Side-chain changes in a minibinder against a Cys-tRNA deacylase

The starting design is a helical minibinder of 68 residues, modelled against the Cys-tRNA(Pro)/Cys-tRNA(Cys) deacylase of Exiguobacterium. It lays its first and third helices on a patch of helix and strand near the C-terminal end of the target sequence.

Target: MSKTNVERLLKQSKIDFESLTYPVDLDDLSAEAVARKINYPLSTIFKTLVLKMVENKYAFVVISGEEELSLKAAAKALHSKKVALVPMKDLEGLTGYVRGGVSAIGAKKNFPVLLSDRAMNEAFIILSAGKRGHQVRLSPYDFLAFTQGILFTNG

Starting design: MTPEEKQQFIDVFNEVMRKLGGSAVNNKKNKEAFDRFVEVAAKIISGQDTGITLEEFKELAKAALAAQ

Structure prediction before any mutation:
Amino acid sequence: MSKTNVERLLKQSKIDFESLTYPVDLDDLSAEAVARKINYPLSTIFKTLVLKMVENKYAFVVISGEEELSLKAAAKALHSKKVALVPMKDLEGLTGYVRGGVSAIGAKKNFPVLLSDRAMNEAFIILSAGKRGHQVRLSPYDFLAFTQGILFTNG
Amino acid sequence: MTPEEKQQFIDVFNEVMRKLGGSAVNNKKNKEAFDRFVEVAAKIISGQDTGITLEEFKELAKAALAAQ
């Protein structure tokens, strides 16, 4: 099967990762559904959200499937007065990714990346390879180094 | 540990990751120091009691960055 752009970029950078695939249910794109289908704990499944800051500036925020995003915490970590979640309807036009397939790795724009410090509880994190039904499993430290992301406390 | 103390450790960790810059340091000495730094960081930031002070953590950070 053809590899995703995310997988190609990780391989080119010689980052250790595992590719995981699962059958997509378009009626349930949740992190909980992913966890069940690939048989990993929800705590290891990380979801990627897109935030809008002032003046058409955006960021990726990556949090555990067990978490709810704190907009206040994300704003503080970004040194932004206020942030808002990008609505689902605007996501594809902005990022080129569809819901359930958003990835901070290899995005067409070089947005800042936040990672929840919950990732430090895990030897590996699992997140989208930019295509529904495709995940990558990699070290959170390799993720941060590759994306030039920063840890934050979500809460 | 207070939230403010935790943030100080997070700030040190983030600075190390930023200085690595997306270039991997491949020599064996730097890898061992980096692996120790991230192991300790994971314990501290996940809330485990390590007994390691902020100043000791900064020394681990310097060792991880020694190729800089």
């Amino acid at each position: 099967m053809s590899k995703t752009n995310v997988e190609r970029l990780l391989k080119q950078s010689k980052i250790d990762f595992e590719s995981l695939t699962y059958p997509v249910d378009l009626d349930d794109l949740s992190a909980e559904a992913v966890a069940r289908k690939i048989n990993y704990p929800l705590s290891t499944i990380f979801k990627t959200l897109v935030l809008k800051m002032v003046e058409n500036k955006y960021a990726f925020v990556v949090i555990s499937g067990e978490e709810e995003l704190s907009l206040k915490a994300a704003a503080k970590a970004l040194h932004s007065k206020k942030v808002a979640l990008v609505p689902m309807k605007d996501l594809e036009g902005l990022t080129g990714y569809v819901r359930g397939g958003v990835s901070a790795i290899g995005a067409k724009k070089n947005f800042p990346v936040l990672l929840s410090d919950r990732a430090m509880n895990e030897a590996f994190i699992i997140l989208s390879a930019g295509k529904r039904g495709h995940q990558v499993r990699l070290s959170p430290y390799d993720f941060l180094a590759f994306t030039q992301g920063i840890l934050f406390t979500n809460g | 540990m207070t939230p403010e103390e935790k943030q100080q450790f997070i700030d040190v960790f983030n600075e190390v990751m930023r200085k690595l810059g997306g270039s991997a340091v491949n020599n064996k000495k730097n890898k061992e120091a980096f692996d120790r730094f991230v192991e300790v960081a994971a314990k501290i930031i996940s809330g485990q009691d390590t007994g390691i002070t902020l100043e000791e953590f900064k020394e681990l950070a310097k060792a991880a960055l020694a190729a800089q």

On the binder's first helix, K6 forms a salt bridge with the target's D117, and I10 rests on the target's L151. Further along, the ring of F13 lies against target residues Y141, L144 and L151. The binder's N14 meets the strand residues I150 and L151 and hydrogen-bonds to the backbone of L151, while its M17 touches the target's Y141 and A145. From the binder's third helix, V38 contacts Y141, and I45 spans D117, M120 and L151 of the target.

All structures and effects described here come from computation, and none was measured by experiment. Each step makes a mutation in the parent, meaning the best design so far, and compares the result with that parent.

Step 1. With V38E, what happens to predicted binding is that it goes up. The valine, on the binder's third helix, offers only nonpolar contact to the target's Y141. Glutamate still lies against that tyrosine, and the binder's backbone at this position now makes a hydrogen bond to it as well. Tyrosine suits such a pairing because it has both a broad ring and a polar hydroxyl. The added bond is a plausible source of the gain, and V38E is carried forward.

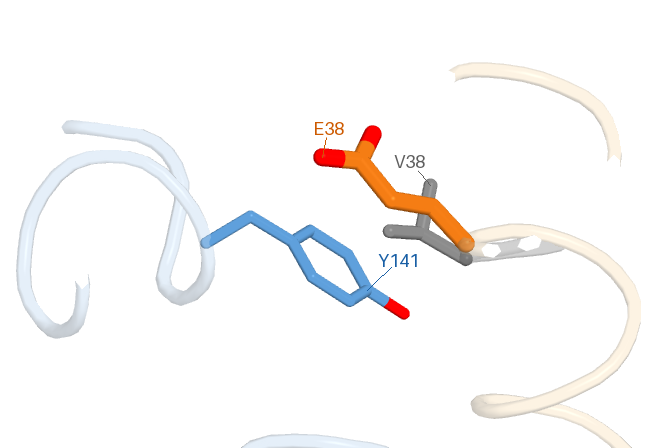
V38E beside the target's Y141, with the old side chain in gray, the new one in orange and target residues in blue, as in all the close-ups. These views use one predicted model apiece and draw its polar contacts as dashes; some don't hold up in repeat predictions, and the text doesn't count them.

Step 2. Once I45V is in the sequence, the expected affinity is lower. Isoleucine on the third helix reaches the target's D117, M120 and L151. Valine is branched in the same way but is a carbon shorter, and it keeps D117 and M120 while losing L151. In this parent, the missing nonpolar contact probably accounts for the decline. I45 stays.

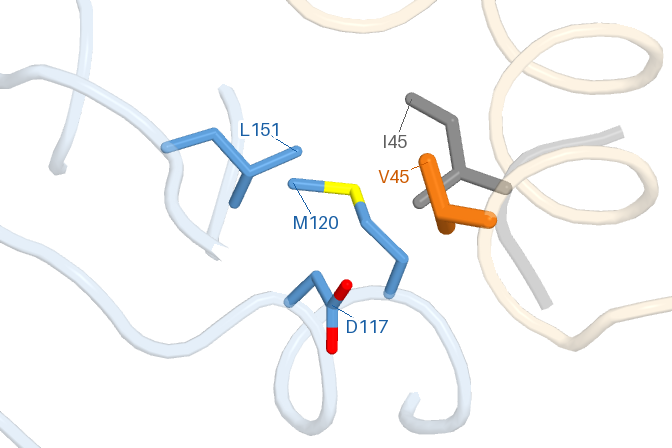
I45V with the target's D117, M120 and L151.

Step 3. Swapped into the parent, I10L impairs modelled binding. This residue on the first helix leans on the target's L151 both before and after the mutation, so the contacts do not explain the loss. Leucine has the same atoms as isoleucine but branches farther from the backbone, and that shape may fit less comfortably here. The parent keeps I10.

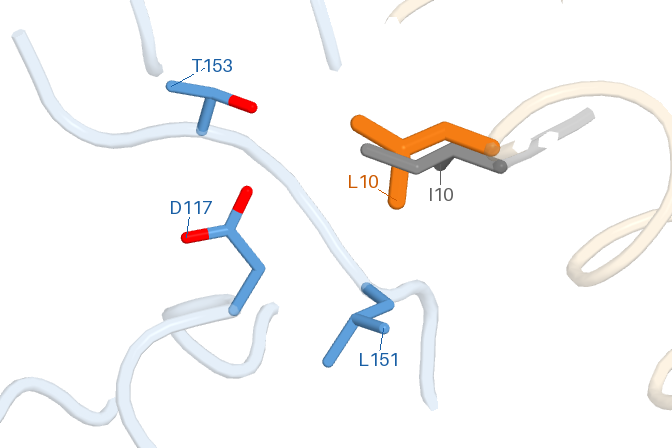
I10L with the target's D117, L151 and T153.

Step 4. With N14S, predicted binding goes down sharply. The parent's asparagine extends from the first helix to the target's I150 and L151 and hydrogen-bonds to the L151 backbone. An exposed strand backbone is a natural partner for a side-chain amide, which can both donate and accept hydrogen bonds. Serine is polar too, but may be too short to do the same job. The variant cannot be placed on the target with confidence, so its contacts are unknown, and N14 is retained.

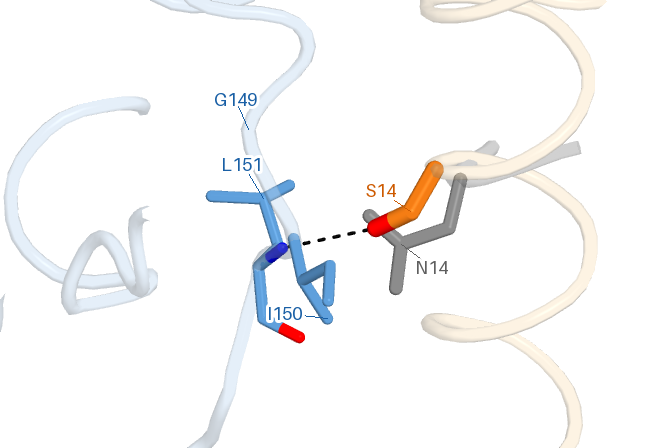
N14S with the target's G149, I150 and L151.

Step 5. When I45Y is introduced, the computed affinity is much lower. Tyrosine still touches the target's M120 and L151 but gives up the contact that isoleucine makes with D117. That change seems small for so large a penalty. A likely further cause is that a long, rigid ring with a polar tip fits poorly in a place that suits a compact aliphatic side chain. The mutation is discarded.

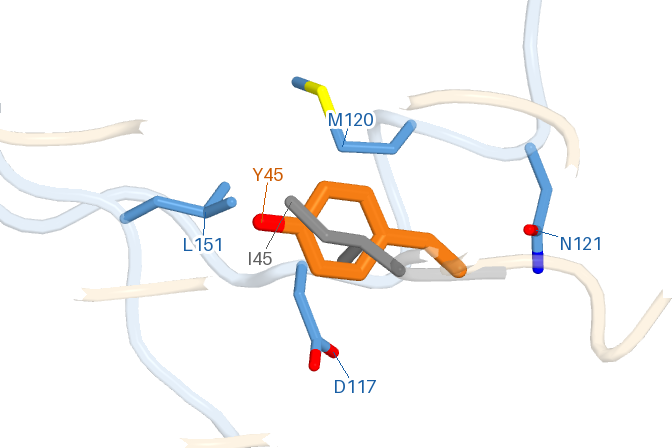
I45Y with the target's D117, M120, N121 and L151.

Step 6. Placed in the parent, G22L boosts predicted binding. In the parent, this glycine on the second helix shares a backbone-to-backbone hydrogen bond with the target's A145. Leucine gives up that bond and instead lays its side chain against the target's F146. Burying nonpolar surface against an aromatic ring, which glycine has no side chain to do, apparently outweighs the lost bond. Leucine also generally favors a helix more than glycine does. The new parent carries E38 and L22.

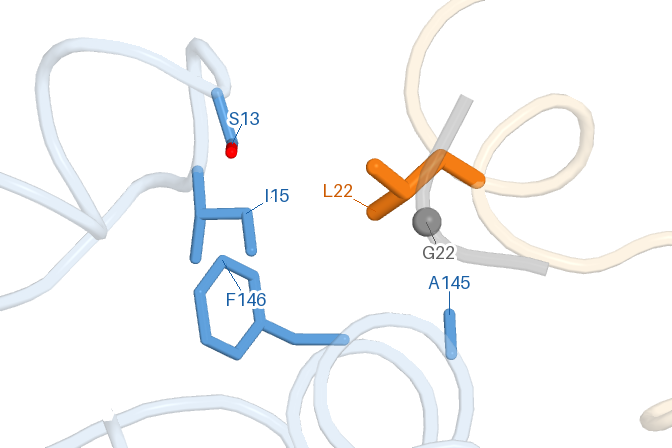
G22L with the target's S13, I15, A145 and F146.

Step 7. Modelled binding goes up with E38T. Like glutamate, threonine sits against the target's Y141 and keeps the hydrogen bond from the binder's backbone, so the contacts leave the improvement unexplained. Threonine is close to the original valine in size, yet polar like glutamate and without its charge. That combination may suit the surroundings of the tyrosine better than either earlier residue. The parent now carries L22 and T38.

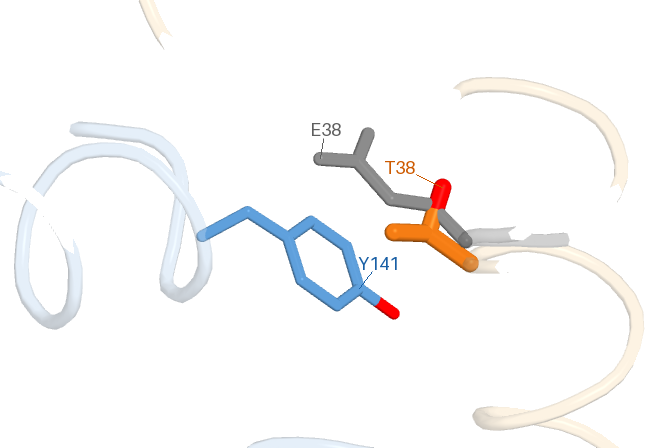
E38T beside the target's Y141.

Step 8. Once I45V is made in this newer parent, the expected affinity is about the same. As in step 2, valine keeps the target's D117 and M120 and falls short of L151. This time, however, the binder's A42, about one helical turn away, comes into contact with M120, which may make up the difference. The cost of a mutation can thus depend on the rest of the design. With no gain on offer, I45 remains.

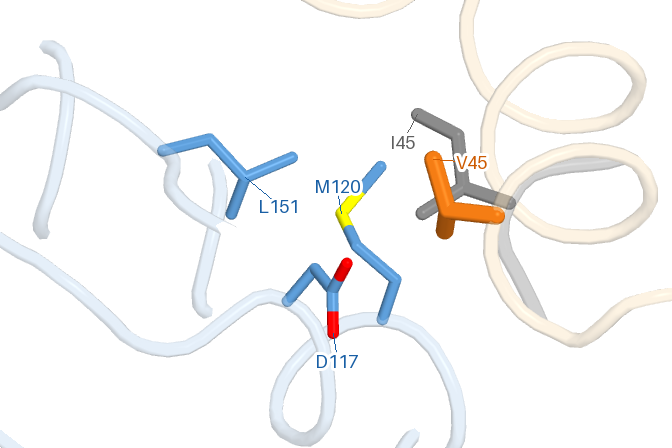
I45V with the target's D117, M120 and L151.

Step 9. Swapped into the parent, I10V does little to alter predicted binding. Isoleucine rests firmly on the target's L151, whereas valine only grazes L151 and T153. Close contact from this position therefore seems dispensable. Valine shares isoleucine's branch next to the backbone, which the leucine of step 3 lacks, so shape may matter more than reach, although the two were tried in different parents. I10 is kept.

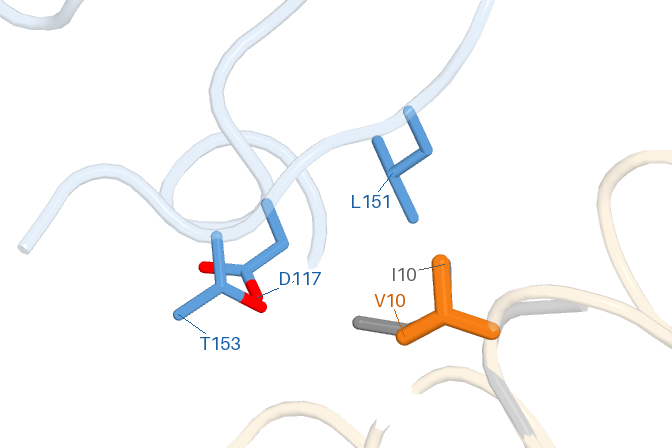
I10V with the target's D117, L151 and T153.

Step 10. With F13W, computed binding falls steeply. Phenylalanine on the first helix fits among the target's Y141, L144 and L151. Of these, tryptophan keeps only L144, though it adds a hydrogen bond to the backbone of the target's G149. The effects spread: the binder's M17 loses touch with Y141, and its T38 loses the backbone hydrogen bond to that residue. The larger ring appears to shift the binder out of its seat, at a cost that the new bond cannot repay. F13 stays.

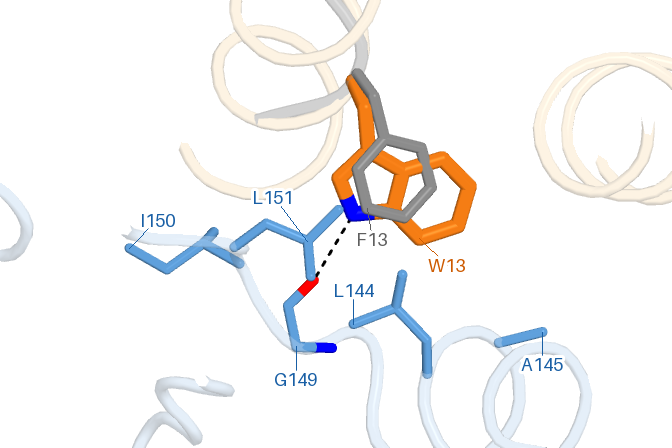
F13W with the target's L144, A145, G149, I150 and L151, the old binder being laid onto the new pose.

Step 11. With K6R in the sequence, the predicted affinity is essentially unchanged. Arginine preserves the salt bridge from the first helix to the target's D117 and adds a hydrogen bond to the target's T153. Either positive residue seems able to serve the aspartate. The extra bond may bring little because polar groups at a surface are already well satisfied by water. The parent keeps K6.

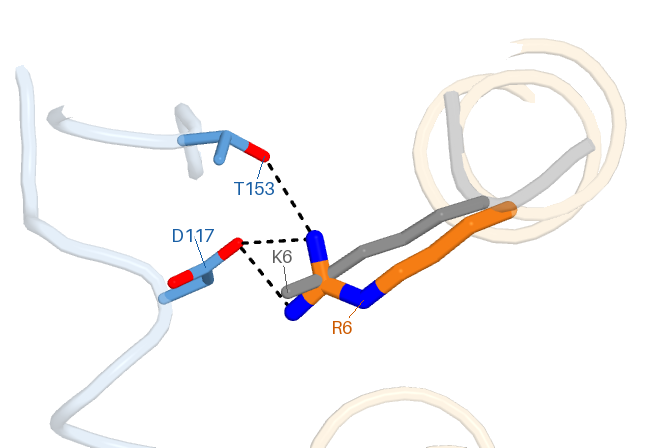
K6R with the target's D117 and T153.

Step 12. Introduced into the parent, F13Y severely impairs modelled binding. The only addition is a hydroxyl, yet the ring loses the target's Y141 while keeping L144 and L151. The binder's M17 moves from Y141 to L144, its A42 picks up Y141, and its T38 loses the backbone hydrogen bond. Tyrosine and tryptophan thus disturb the same contacts around Y141, which suggests a snug site with no allowance for a larger, more polar ring. F13 is again retained.

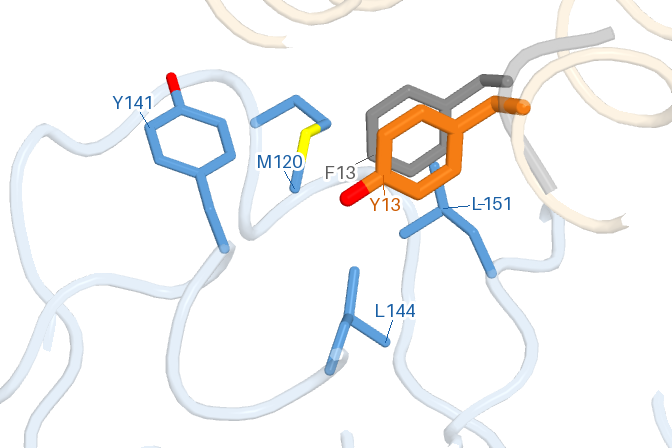
F13Y with the target's M120, Y141, L144 and L151.

Step 13. Predicted binding stays roughly where it is with F34L. This phenylalanine on the third helix only brushes the target's Y141, and leucine makes no lasting contact with the target. There is probably little to lose here. The contrast with F13 shows that the value of an aromatic residue depends on where it sits. The parent is unchanged.

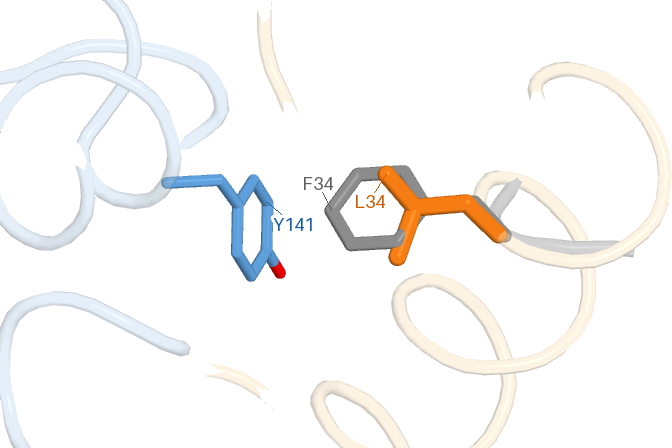
F34L near the target's Y141.

Step 14. Once N14V is present, the expected affinity is far lower. Valine has no polar side-chain group with which to replace the asparagine's hydrogen bond to the backbone of the target's L151. As with serine, no reliable placement on the target emerges. The target's I150 and L151 have nonpolar side chains, but a small nonpolar partner is apparently no substitute for the amide. N14 stays.

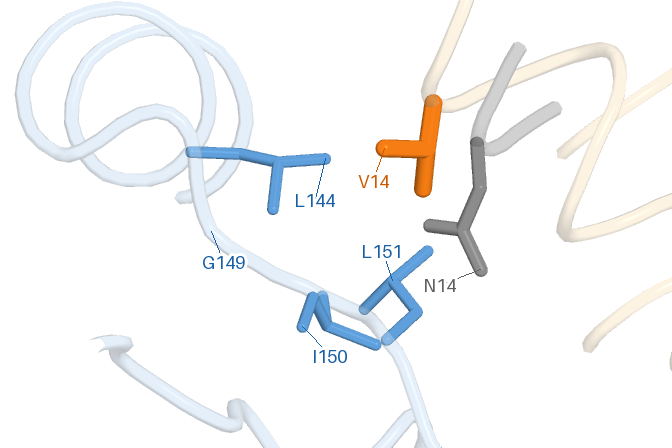
N14V with the target's L144, G149, I150 and L151.

Step 15. Swapped into the parent, N14K greatly weakens predicted binding. Lysine can donate hydrogen bonds, but its charged tip lies at the end of a long, flexible chain. It is probably ill matched to the close approach that asparagine makes to the target's I150 and L151. The bound arrangement is again too uncertain for contacts to be assigned, and the mutation is dropped.

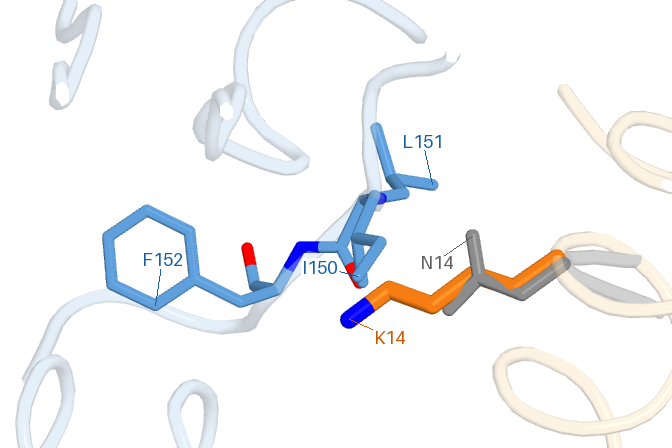
N14K with the target's I150, L151 and F152, the variant being laid onto the earlier design's pose.

Step 16. With L22I, computed binding stays about level. Both side chains reach from the second helix to the target's F146. Unlike position 10, this position seems indifferent to where the chain branches, provided that it offers nonpolar surface to the ring. L22 remains in the parent.

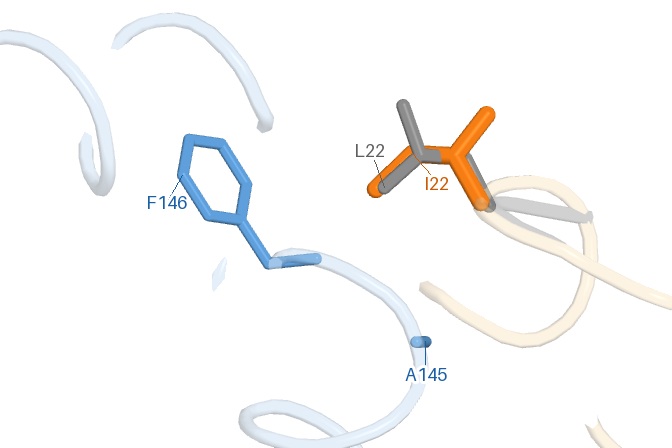
L22I with the target's A145 and F146.

Step 17. When N14H is in the sequence, the modelled affinity is much lower. Histidine reproduces the asparagine's contacts with the target's I150 and L151, including the hydrogen bond to the L151 backbone. Elsewhere, however, the binder's M17 loses Y141 and its I45 loses L151. The bulkier ring may make its bond only by displacing the rest of the binder. Taken together, the variants at this position suggest that both hydrogen bonding and the particular size and shape of asparagine are needed. N14 is kept.

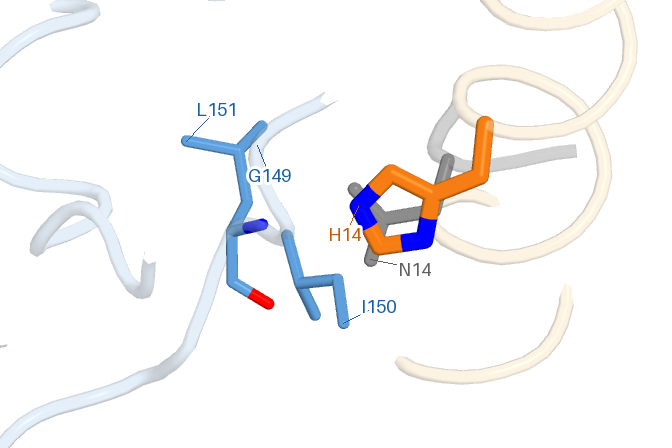
N14H with the target's G149, I150 and L151.

Step 18. Placed in the parent, A24G leaves predicted binding much as it was. Alanine on the second helix makes only glancing contact with the target's A145, and glycine has no stable contact. Its neighbors adjust: the binder's L22 gains the target's I15, while its V25 trades I15 for A145. This part of the interface seems able to redistribute its nonpolar contacts at little cost. A24 stays.

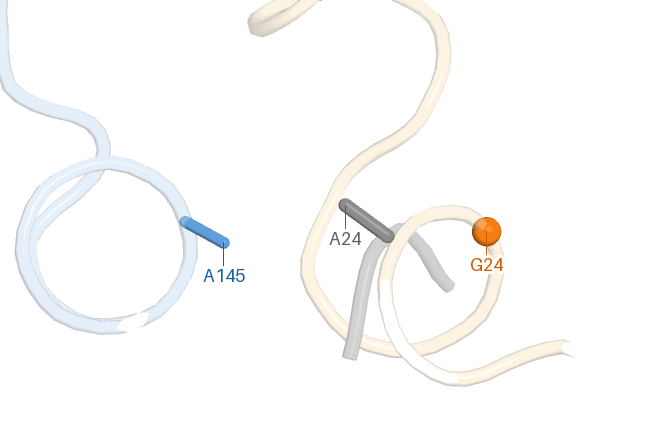
A24G near the target's A145.

Step 19. Expected binding hardly moves with N26K. The asparagine, on the second helix, just skims the target's S13 and K14, while the longer lysine settles against S13. It gains no salt bridge or hydrogen bond, and a flexible chain touching a small polar residue probably adds little. The parent keeps N26.

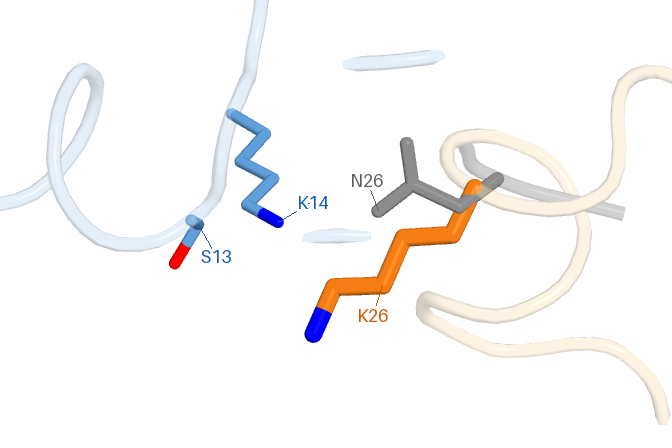
N26K with the target's S13 and K14.

The best design overall is the one made in step 7, which differs from the start by G22L + V38T.

Final design: MTPEEKQQFIDVFNEVMRKLGLSAVNNKKNKEAFDRFTEVAAKIISGQDTGITLEEFKELAKAALAAQ

Its predicted binding is far better than that of the starting design, and its interface is modelled with confidence. The binder's K6, I10, F13, N14 and I45 keep their original partners, and its M17 still touches the target's Y141, though no longer A145. On the second helix, L22 lies against the target's F146, and V25 against its I15 and D142. On the third, T38 both contacts Y141 and hydrogen-bonds to it through the binder's backbone.

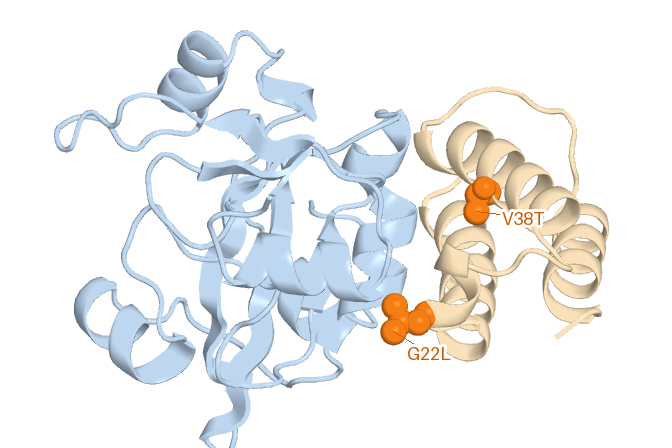
The whole final complex, with the target in pale blue, the binder in pale orange and the side chains that differ from the start as orange spheres.

For this target, the predictions favor a closely fitted center on the binder's first helix: phenylalanine at position 13, among the target's Y141, L144 and L151, and asparagine at position 14, bonded to the L151 backbone. Around that center, they favor an aliphatic leucine or isoleucine at position 22 against F146, and a small polar threonine at position 38 beside Y141, with glutamate the next best of those tried. Position 45 does best with a compact branched residue, isoleucine being more dependable than valine. Position 10 accepts isoleucine or valine, and position 6 accepts lysine or arginine opposite D117. The mutations tried at the peripheral positions 24, 26 and 34 make little predicted difference. The choices to avoid are larger, more polar rings at 13, serine, valine, lysine or histidine at 14, tyrosine at 45 and leucine at 10. More generally, the predictions disfavor any new contact that comes at the price of the binder's hold on the target's Y141 and L151.